Substitutions in an antibody Fv modelled against a bacterial recombinase family protein

The target is a bacterial recombinase family protein, or possibly one domain of it.

Target sequence: MADTKSSRVIGYACEDEEIALQVDALRNEGVSIIYMEKNDDLDLRPELDRCLASLTDGDTLIVYGIDRIAKSVRDFITVAVMASGLGASIRSLTQPVDTSGPAGALLVKVLKEVVALEERTLNGPLTERAVS

Starting Fv, numbered sequentially along each chain: VH: DVQLQESGPSLVKPSQTLSLTCSVTGDSILVNPWSWIRKFPGNRLEYMGYVRGDGAAYYNPSLKSRISITRDTSKNQYYLDLNSVTTEDTATYYCANFAGDYWGQGTLVTVSA VL: DIVLTQSPATLSVTPGNSVSLSCRASQSIGEELHWYQQKSHESPRLLIKFASTLLSGIPSRFSGSGSGTDFTLSINSVETEDFGMYFCQQFKQMPLTFGGGTKLEIK

The predicted pose of the binder on its target:
């Protein structure tokens, strides 16, 4: 498949008080690009969205910690499922989290089923509309 | 596989709200961001914005005061609302995933008195 | 916003010949440029992502090159099914923007 000829190692970082630590750690991993979220607007993360959309089969997305890519368990599951669906994996530098390989693929499959279960149990008889 | 289909009115009067629906099959809208793009007469394309599965949305600053992109995860649909339209909003409107590898067929919307 | 300038606006070619289409960005976008094809009465179709990565199912006669500000889409031995519009799109920064297009037509 032509679109896998250059598997990449990609970084995602949040501009916070630990930005220098994040960037240094990501550089030491040899990332080809770092997507950097400015002023961490917790509701809208366009750089993360751009980063996830850039993923292709064989890519590895590295973060300093999972708290830099997710604000909740549900948020992390969503990101992990999206990356896996594109053939990519996620790895954290400060936790033993890595979605690559057979164990990682199984983990993501299980997480997808947990999201589906949670969705059924949280969507009661009437779905409330989110209005900001 | 993944299919997107736009639906909505083909004619809208000036000052009204243009409302379109994109129905997605073959994938859940919970996972990927979903976009609206329009093509004006003369082949100019404009990226309008996207919505994430959790409801967060990005809007092109050129449209920010007039645009709303929302979704209904139970129907696997997402929506475009463009307020206060003028004849300059006449275009073919496309839904597409954010990465751009799946597009709907497009729907022509004419804004005319 | 990042402006993408495509040239030529129209390119007339006899099937079997090779062509190159140009896209120039108003500022460096690295390799974050995509190429789309749009035939009459069809929706856009992504051909190449990130300047040079050919999507699955796209004929190998298509290729892309370039980085920074200057990008090229090449079609070796144009076939009759290749006629239509070609657009470049930058994926470097929001809002995403498109070039004005190049029309590839039969000579």
């Amino acid at each position: 498949m032509a679109d896998t000829k250059s598997s990449r190692v990609i970084g995602y970082a949040c501009e916070d008080e630990e930005i220098a630590l994040q960037v240094d750690a990501l550089r030491n991993e040899g990332v080809s690009i770092i997507y950097m979220e400015k002023n961490d607007d917790l509701d809208l993360r366009p750089e993360l969205d751009r980063c996830l959309a850039s993923l292709t089969d064989g890519d590895t997305l590295i973060v300093y910690g999972i708290d830099r890519i997710a604000k909740s368990v549900r948020d992390f599951i969503t990101v992990a499922v999206m990356a896996s669906g594109l053939g990519a994996s996620i790895r954290s530098l400060t936790q033993p989290v890595d979605t690559s390989g057979p164990a990682g693929a199984l983990l993501v499959k299980v997480l997808k089923e947990v999201v589906a279960l949670e969705e059924r149990t949280l969507n009661g008889p009437l779905t409330e509309r989110a209005v900001s | 596989d993944v299919q997107l289909q736009e639906s909505g009115p083909s004619l809208v009067k000036p000052s009204q709200t243009l409302s379109l629906t994109c129905s997605v099959t073959g994938d859940s809208i919970l996972v990927n961001p979903w976009s609206w793009i329009r093509k004006f007469p003369g082949n100019r394309l404009e990226y309008m914005g996207y919505v994430r599965g959790d409801g967060a949305a990005y809007y092109n600053p050129s449209l920010k005061s007039r645009i709303s992109i929302t979704r209904d995860t139970s129907k696997n649909q997402y929506y475009l609302d463009l307020n206060s339209v003028t004849t300059e909003d006449t275009a073919t409107y496309y839904c597409a995933n954010f990465a751009g590898d799946y597009w709907g067929q497009g729907t022509l919307v004419t804004v005319s008195a | 916003d990042i402006v993408l300038t495509q040239s030529p606006a129209t390119l007339s070619v006899t099937p079997g010949n090779s062509v190159s289409l140009s896209c120039r960005a108003s500022q460096s976008i690295g390799e974050e440029l995509h190429w789309y094809q749009q035939k009459s009465h069809e929706s856009p179709r992504l051909l190449i992502k990130f300047a040079s990565t050919l999507l699955s199912g796209i004929p190998s006669r298509f290729s892309g090159s370039g980085s920074g500000t200057d990008f090229t889409l090449s079609i070796n031995s144009v076939e009759t099914e290749d006629f239509g519009m070609y657009f470049c799109q930058q994926f470097k920064q929001m809002p995403l923007t498109f070039g004005g297009g190049t029309k590839l037509e039969i000579k």

All structures here are computer models, and the effects on binding are predicted from those models, not measured.

Step 1. The starting design, as the first parent, receives methionine in place of light-chain Phe91 and arginine in place of light-chain Lys92. Both original CDR-L3 residues hydrogen-bond through their backbone to target Arg50, and Phe91 also rests against target Arg50 and Ala53. The variant comes out behind in the prediction and is dropped. Its position on the target is uncertain, so no new contacts can be assigned. A flexible methionine may support this patch less well than a ring, but the two substitutions cannot be judged separately.

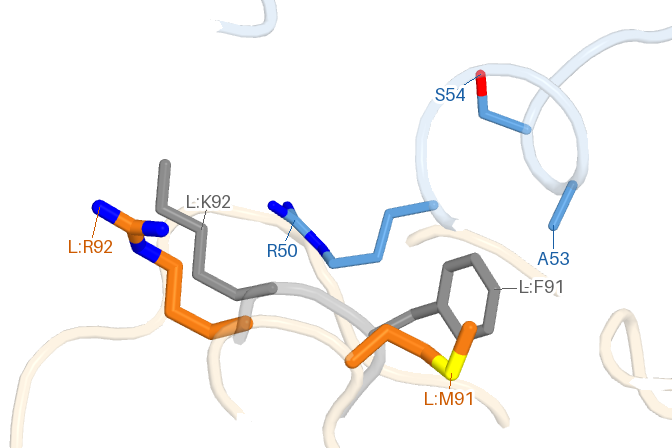
Methionine in place of light-chain Phe91 and arginine in place of Lys92, near target Arg50, Ala53 and Ser54, with old side chains gray, new ones orange and target residues blue. Dashes in these pictures mark polar contacts in a single prediction; only those that persist from model to model count as bonds in the text.

Step 2. Leucine goes in place of heavy-chain Tyr50, a CDR-H2 residue that lies against target Asp49 and hydrogen-bonds to it. The predicted loss is large, and the parent stays. The model finds no reliable binding arrangement. Leucine cannot donate a side-chain hydrogen bond, so it probably leaves the target carboxylate without a needed polar partner.

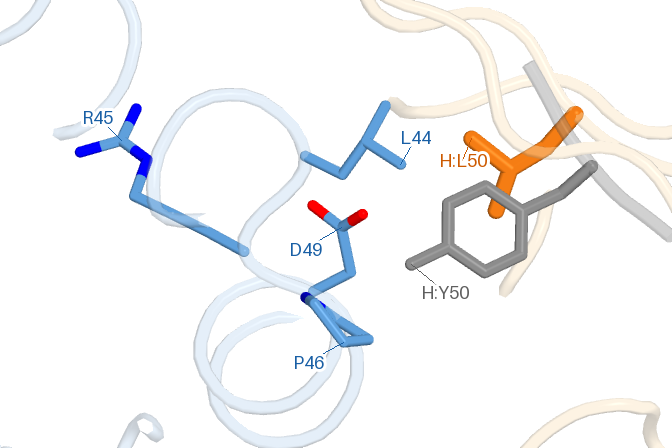
Leucine in place of heavy-chain Tyr50, with target Leu44, Arg45, Pro46 and Asp49.

Step 3. This step puts serine in place of light-chain Thr53, which touches target Asp3 from CDR-L2. The prediction is essentially unchanged, and threonine is retained. Serine makes no consistent contact with the target, suggesting that this touch near the target's N-terminus contributes little.

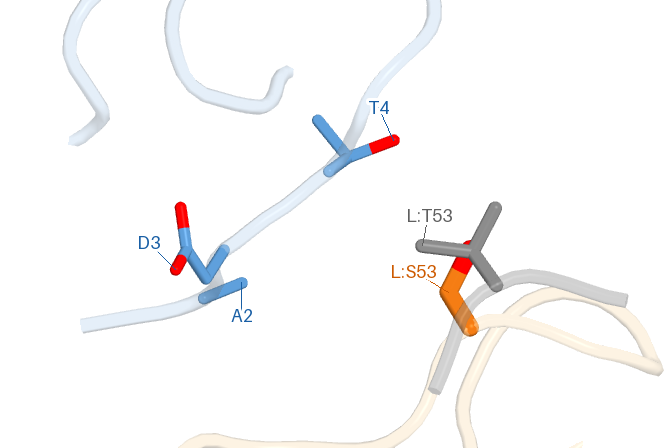
Serine in place of light-chain Thr53, with target Ala2, Asp3 and Thr4.

Step 4. The heavy chain takes alanine in place of Val31 and phenylalanine in place of Tyr50. Val31, in CDR-H1, sits against the helical target residues Val81 and Met82, while Tyr50 hydrogen-bonds to target Asp49. This variant is a much poorer predicted binder and is set aside. It cannot be placed reliably on the target. Loss of the tyrosine hydroxyl would fit step 2, but alanine also offers less hydrophobic surface than valine, and either could be responsible.

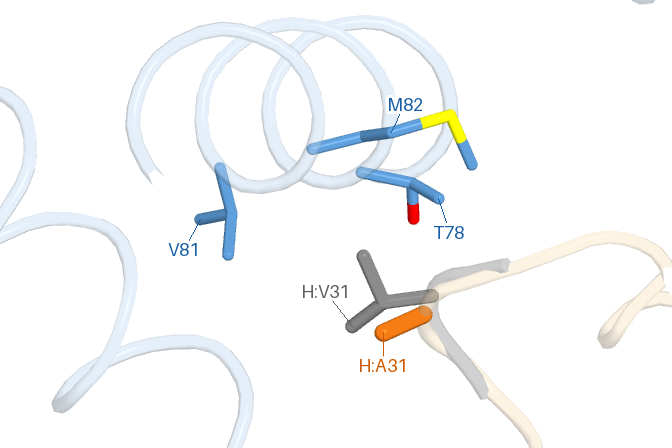
Alanine in place of heavy-chain Val31, laid onto the parent's pose, with target Thr78, Val81 and Met82.

Step 5. Histidine is tried in place of heavy-chain Arg52. This CDR-H2 arginine contacts target Asp49 but also lies near the like charge of target Arg45. The variant ranks far worse, so arginine stays. No dependable pose emerges. Histidine is shorter and mostly uncharged, and any relief from repulsion is apparently outweighed by losing a long, positive side chain beside the target aspartate.

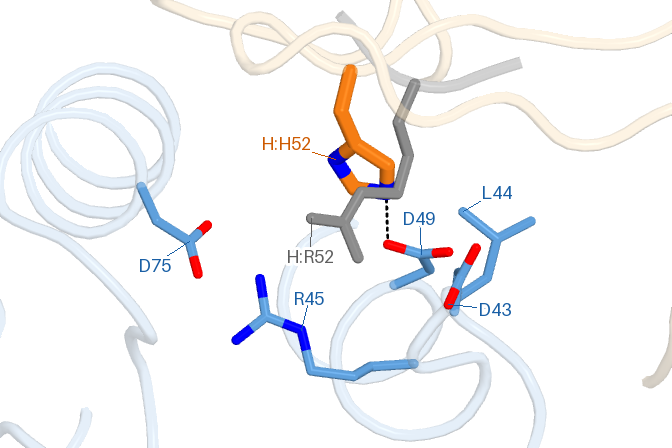
Histidine in place of heavy-chain Arg52, with target Asp43, Leu44, Arg45, Asp49 and Asp75.

Step 6. The substitution is asparagine in place of light-chain Phe50, whose ring lies against target Ser54 from CDR-L2. It gives a predicted gain, and the variant becomes the parent. Asn50 hydrogen-bonds to the backbone of target Ser54, and the pose shifts. Heavy-chain Arg52 now touches target Leu44 and hydrogen-bonds to its backbone, while heavy-chain Ala99 meets target Ala53. A small amide seems to suit this polar spot better than a bulky ring, although some of the benefit may come from the repositioned heavy chain.

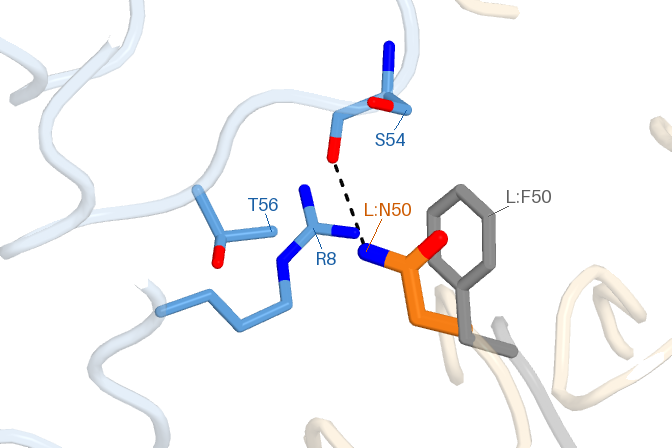
Asparagine in place of light-chain Phe50, with target Arg8, Ser54 and Thr56.

Step 7. Aspartate is introduced in place of both heavy-chain Asn32 and heavy-chain Tyr50. Asn32 only grazes target Met82, whereas Tyr50 still hydrogen-bonds to target Asp49. The pair falls far behind in the prediction and is not kept. The modelled complex is too uncertain to give contacts. An aspartate at heavy-chain position 50 would replace a hydrogen-bond donor with a negative charge facing another carboxylate, a likely penalty, though the effect of Asp32 is not isolated.

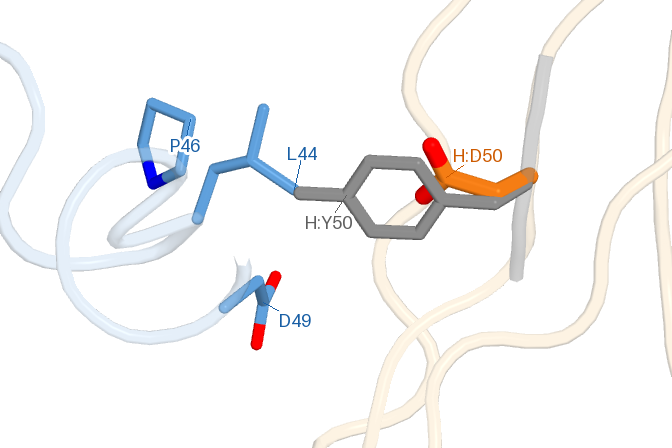
Aspartate in place of heavy-chain Tyr50, laid onto the parent's pose, with target Leu44, Pro46 and Asp49.

Step 8. CDR-H3 receives serine in place of heavy-chain Phe98, which covers Asp49, Arg50 and Ala53 on one target helix. Predicted binding drops sharply, and the parent is unchanged. The Fv no longer has a well-defined position. Serine is far too small to cover the same surface, so it probably leaves a gap in the middle of the interface.

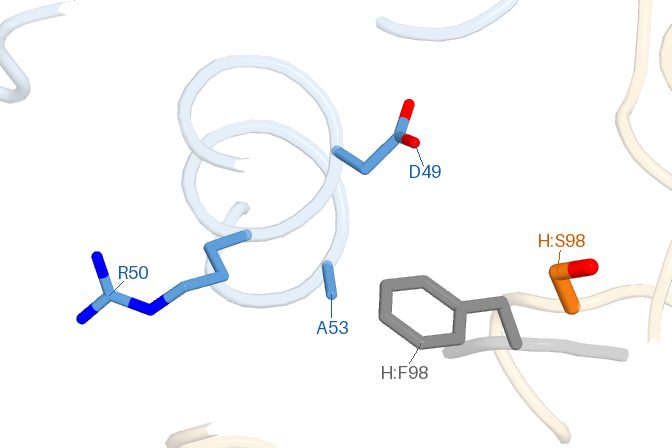
Serine in place of heavy-chain Phe98, with target Asp49, Arg50 and Ala53.

Step 9. This step combines isoleucine in place of heavy-chain Val31 with arginine in place of light-chain Lys49. Val31 touches target Val81 and Met82. Lys49, a framework residue, hydrogen-bonds to the backbone of target Ala53 and Leu55 and lies along target Ser54 and Thr56. The variant ranks worse and is discarded. Ile31 keeps the valine's contacts and adds target Thr78 and Val115, and heavy-chain Thr73 gains a hydrogen bond to target Glu119. However, light-chain Arg49 loses the Leu55 bond and the Ser54 contact, and heavy-chain Arg52 lets go of target Leu44. The lost backbone bonds may outweigh the added hydrophobic contact, but neither substitution is tested alone.

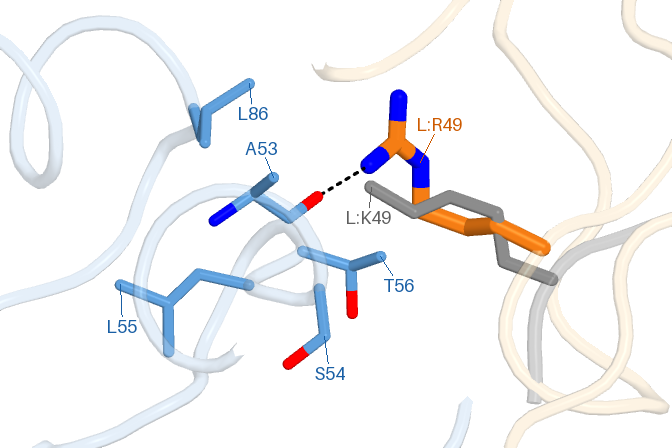
Arginine in place of light-chain Lys49, with target Ala53, Ser54, Leu55, Thr56 and Leu86.

Step 10. Tyrosine goes in place of heavy-chain Asn32, which makes only marginal contact with target Met82. The variant ranks about level with the parent and is not carried forward. Tyr32 settles against target Met82, but heavy-chain Val31 loses its own contact with that residue. One contact appears simply to replace the other.

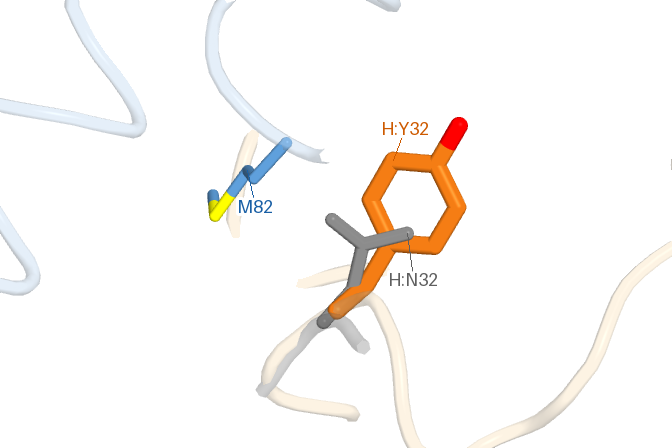
Tyrosine in place of heavy-chain Asn32, with target Met82.

Step 11. The substitutions are isoleucine in place of heavy-chain Arg52 and asparagine in place of light-chain Lys92. In the current parent, Arg52 forms a salt bridge with target Asp49 and hydrogen-bonds to the backbone of target Asp43 and Leu44, while remaining near target Arg45. The backbone of Lys92 bonds to target Arg50. A large predicted loss follows, and neither substitution is kept. There is no trustworthy pose to inspect. Isoleucine can make none of the arginine's polar contacts, which makes it the likelier cause in light of step 5, although Asn92 may contribute.

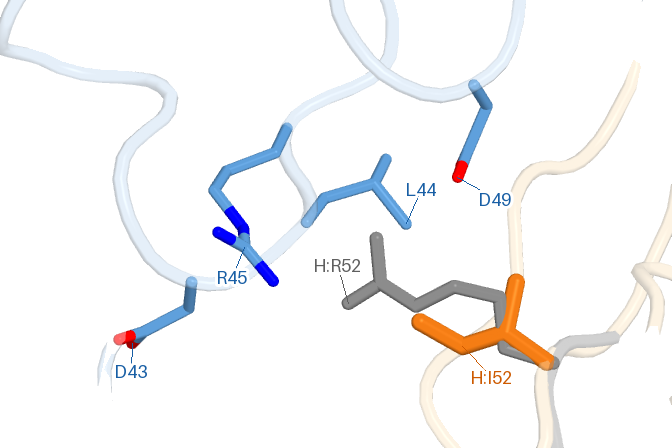
Isoleucine in place of heavy-chain Arg52, laid onto the parent's pose, with target Asp43, Leu44, Arg45 and Asp49.

Step 12. Phenylalanine in place of heavy-chain Ala56 is paired with arginine in place of light-chain Glu32. Ala56 brushes target Asp43 and Leu44. Glu32, in CDR-L1, forms a salt bridge with target Arg50 and a hydrogen bond with target Tyr35. The prediction puts this variant far behind, so the parent stands. Its placement on the target is unresolved. The charge reversal would turn attraction to target Arg50 into repulsion, and the new ring might crowd the neighbouring target residues, but their shares cannot be separated.

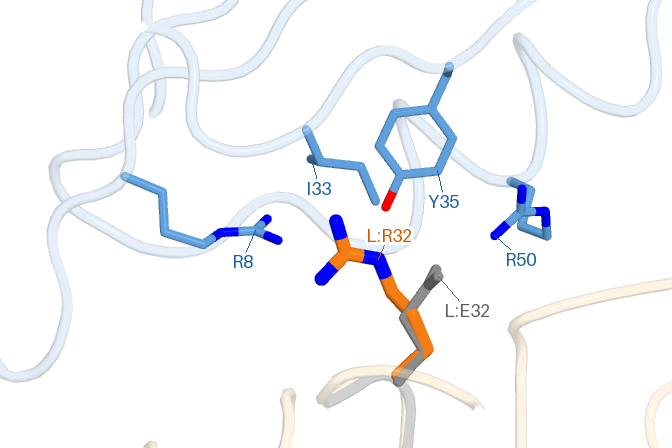
Arginine in place of light-chain Glu32, laid onto the parent's pose, with target Arg8, Ile33, Tyr35 and Arg50.

Step 13. Tyrosine is placed at heavy-chain position 52, in place of the arginine that links target Asp49 to the backbone of target Asp43 and Leu44. The result is a far poorer predicted binder, and arginine is retained. The model does not settle on a pose. Tyrosine is large and can donate a hydrogen bond, yet it fares badly, as histidine does. The site therefore seems to need the positive charge and multiple donors of a guanidinium group.

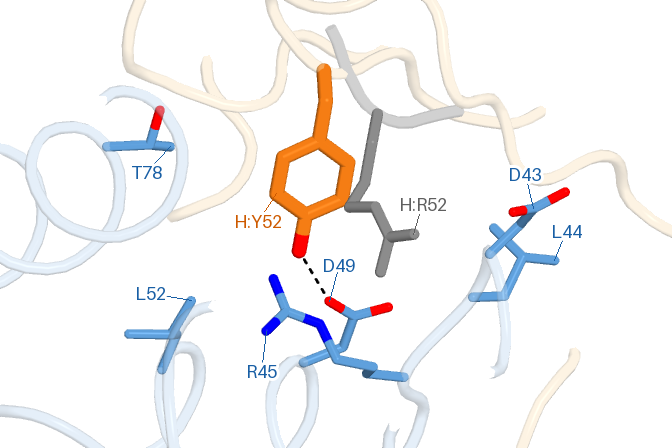
Tyrosine in place of heavy-chain Arg52, with target Asp43, Leu44, Arg45, Asp49, Leu52 and Thr78.

Step 14. The light chain takes aspartate in place of Gln93, a CDR-L3 residue in slight contact with target Arg50. The predicted ranking hardly moves, and the parent is kept. Asp93 has no lasting contact with the target. It is probably too distant to pair with the target arginine, so the added negative charge brings no benefit.

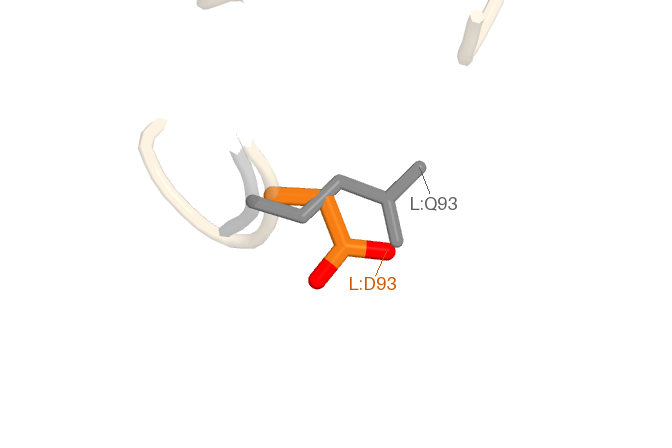
Aspartate in place of light-chain Gln93, with no target residue close enough to be drawn.

Step 15. This step puts arginine in place of heavy-chain Tyr50 and phenylalanine in place of light-chain Leu96. Tyr50 hydrogen-bonds to target Asp49, while Leu96, in CDR-L3, has no regular target contact. The variant comes out ahead in the prediction and becomes the parent. Heavy-chain Arg50 forms a salt bridge with target Asp49 and a hydrogen bond to the backbone of target Leu44, and light-chain Phe96 reaches target Asp49 and Ala53. The pose shifts: heavy-chain Phe98 picks up target Leu52, and heavy-chain Ala99 moves from target Ala53 to Leu86. In exchange, heavy-chain Val31 leaves target Met82, heavy-chain Arg52 loses its packing against target Leu44, and heavy-chain Asp54 approaches the like charge of target Asp75. A charged donor facing target Asp49 would fit the losses seen with leucine, phenylalanine and aspartate at heavy-chain position 50, but the gain belongs to the pair.

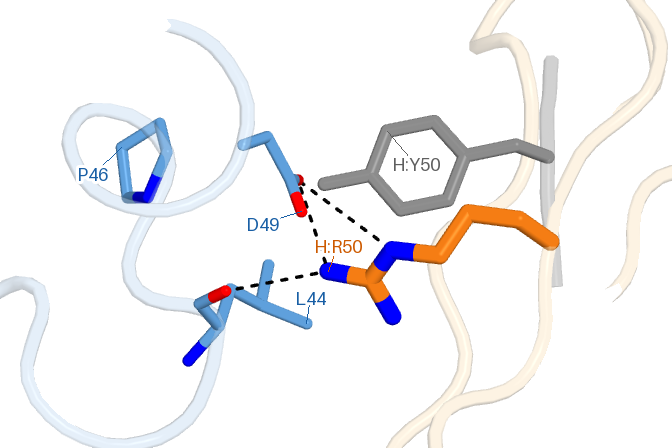
Arginine in place of heavy-chain Tyr50, with target Leu44, Pro46 and Asp49.

Step 16. The heavy chain receives methionine in place of Pro33 and serine in place of Ala56. Pro33, in CDR-H1, rests on target Met82, and Ala56 just reaches target Asp43. The variant is a better predicted binder, and both substitutions are adopted. Met33 keeps the contact with target Met82, Ser56 makes no persistent contact, and heavy-chain Thr73 gains a hydrogen bond to target Glu119. Methionine may fit the hydrophobic surface more closely or let the loop adjust. The contacts do not clearly explain the gain, since the Thr73 bond also appears in step 9.

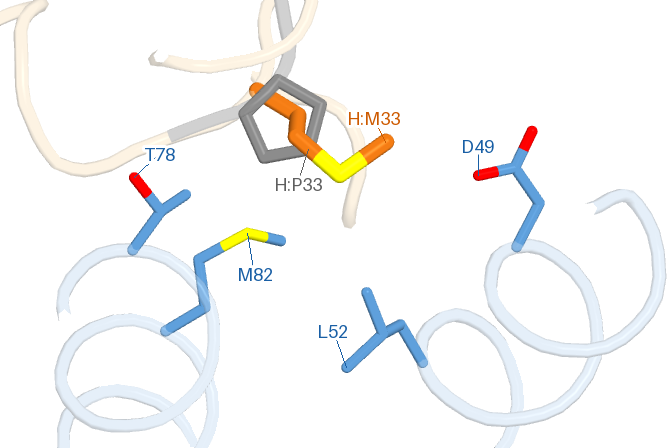
Methionine in place of heavy-chain Pro33, with target Asp49, Leu52, Thr78 and Met82.

The design from step 16 is the best overall. It carries heavy-chain Met33, Arg50 and Ser56 and light-chain Asn50 and Phe96. It ranks far better than the start in the prediction, and its interface is modelled with confidence.

Final Fv: VH: DVQLQESGPSLVKPSQTLSLTCSVTGDSILVNMWSWIRKFPGNRLEYMGRVRGDGSAYYNPSLKSRISITRDTSKNQYYLDLNSVTTEDTATYYCANFAGDYWGQGTLVTVSA VL: DIVLTQSPATLSVTPGNSVSLSCRASQSIGEELHWYQQKSHESPRLLIKNASTLLSGIPSRFSGSGSGTDFTLSINSVETEDFGMYFCQQFKQMPFTFGGGTKLEIK

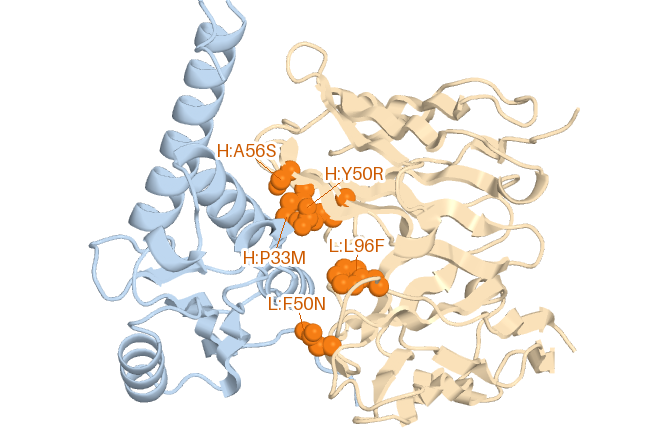
The whole final complex, with the target pale blue, the Fv pale orange and the side chains that differ from the start as orange spheres.

The predictions favor a binder centred on the target helix that bears Asp49, Arg50 and Ala53. Target Asp49 and the backbone around Leu44 call for long, positive hydrogen-bond donors, supplied by arginines at heavy-chain positions 50 and 52. Target Arg50 pairs with an acid, light-chain Glu32. The helix surface is covered by the rings of heavy-chain Phe98 and light-chain Phe91, with the clearer evidence for Phe98. Light-chain Phe96 arrives with a predicted gain but shows no regular contact in the final model.

On one side, the target backbone from Ala53 to Leu55 suits polar side chains, here light-chain His34, Asn50 and Lys49. On the other, target Val81, Met82 and Val115 are met by the hydrophobic heavy-chain Leu30, Val31 and Met33. Heavy-chain Asp27 and Thr73 add polar contacts with target Lys112 and Glu119, though neither position is varied.

The predictions argue against replacing heavy-chain Arg52, putting a nonpolar or acidic side chain at heavy-chain position 50, or shrinking heavy-chain Phe98. On the evidence of a paired substitution, a positive charge at light-chain position 32 is also best avoided. The substitutions tried at light-chain positions 53 and 93, and tyrosine at heavy-chain position 32, make little predicted difference.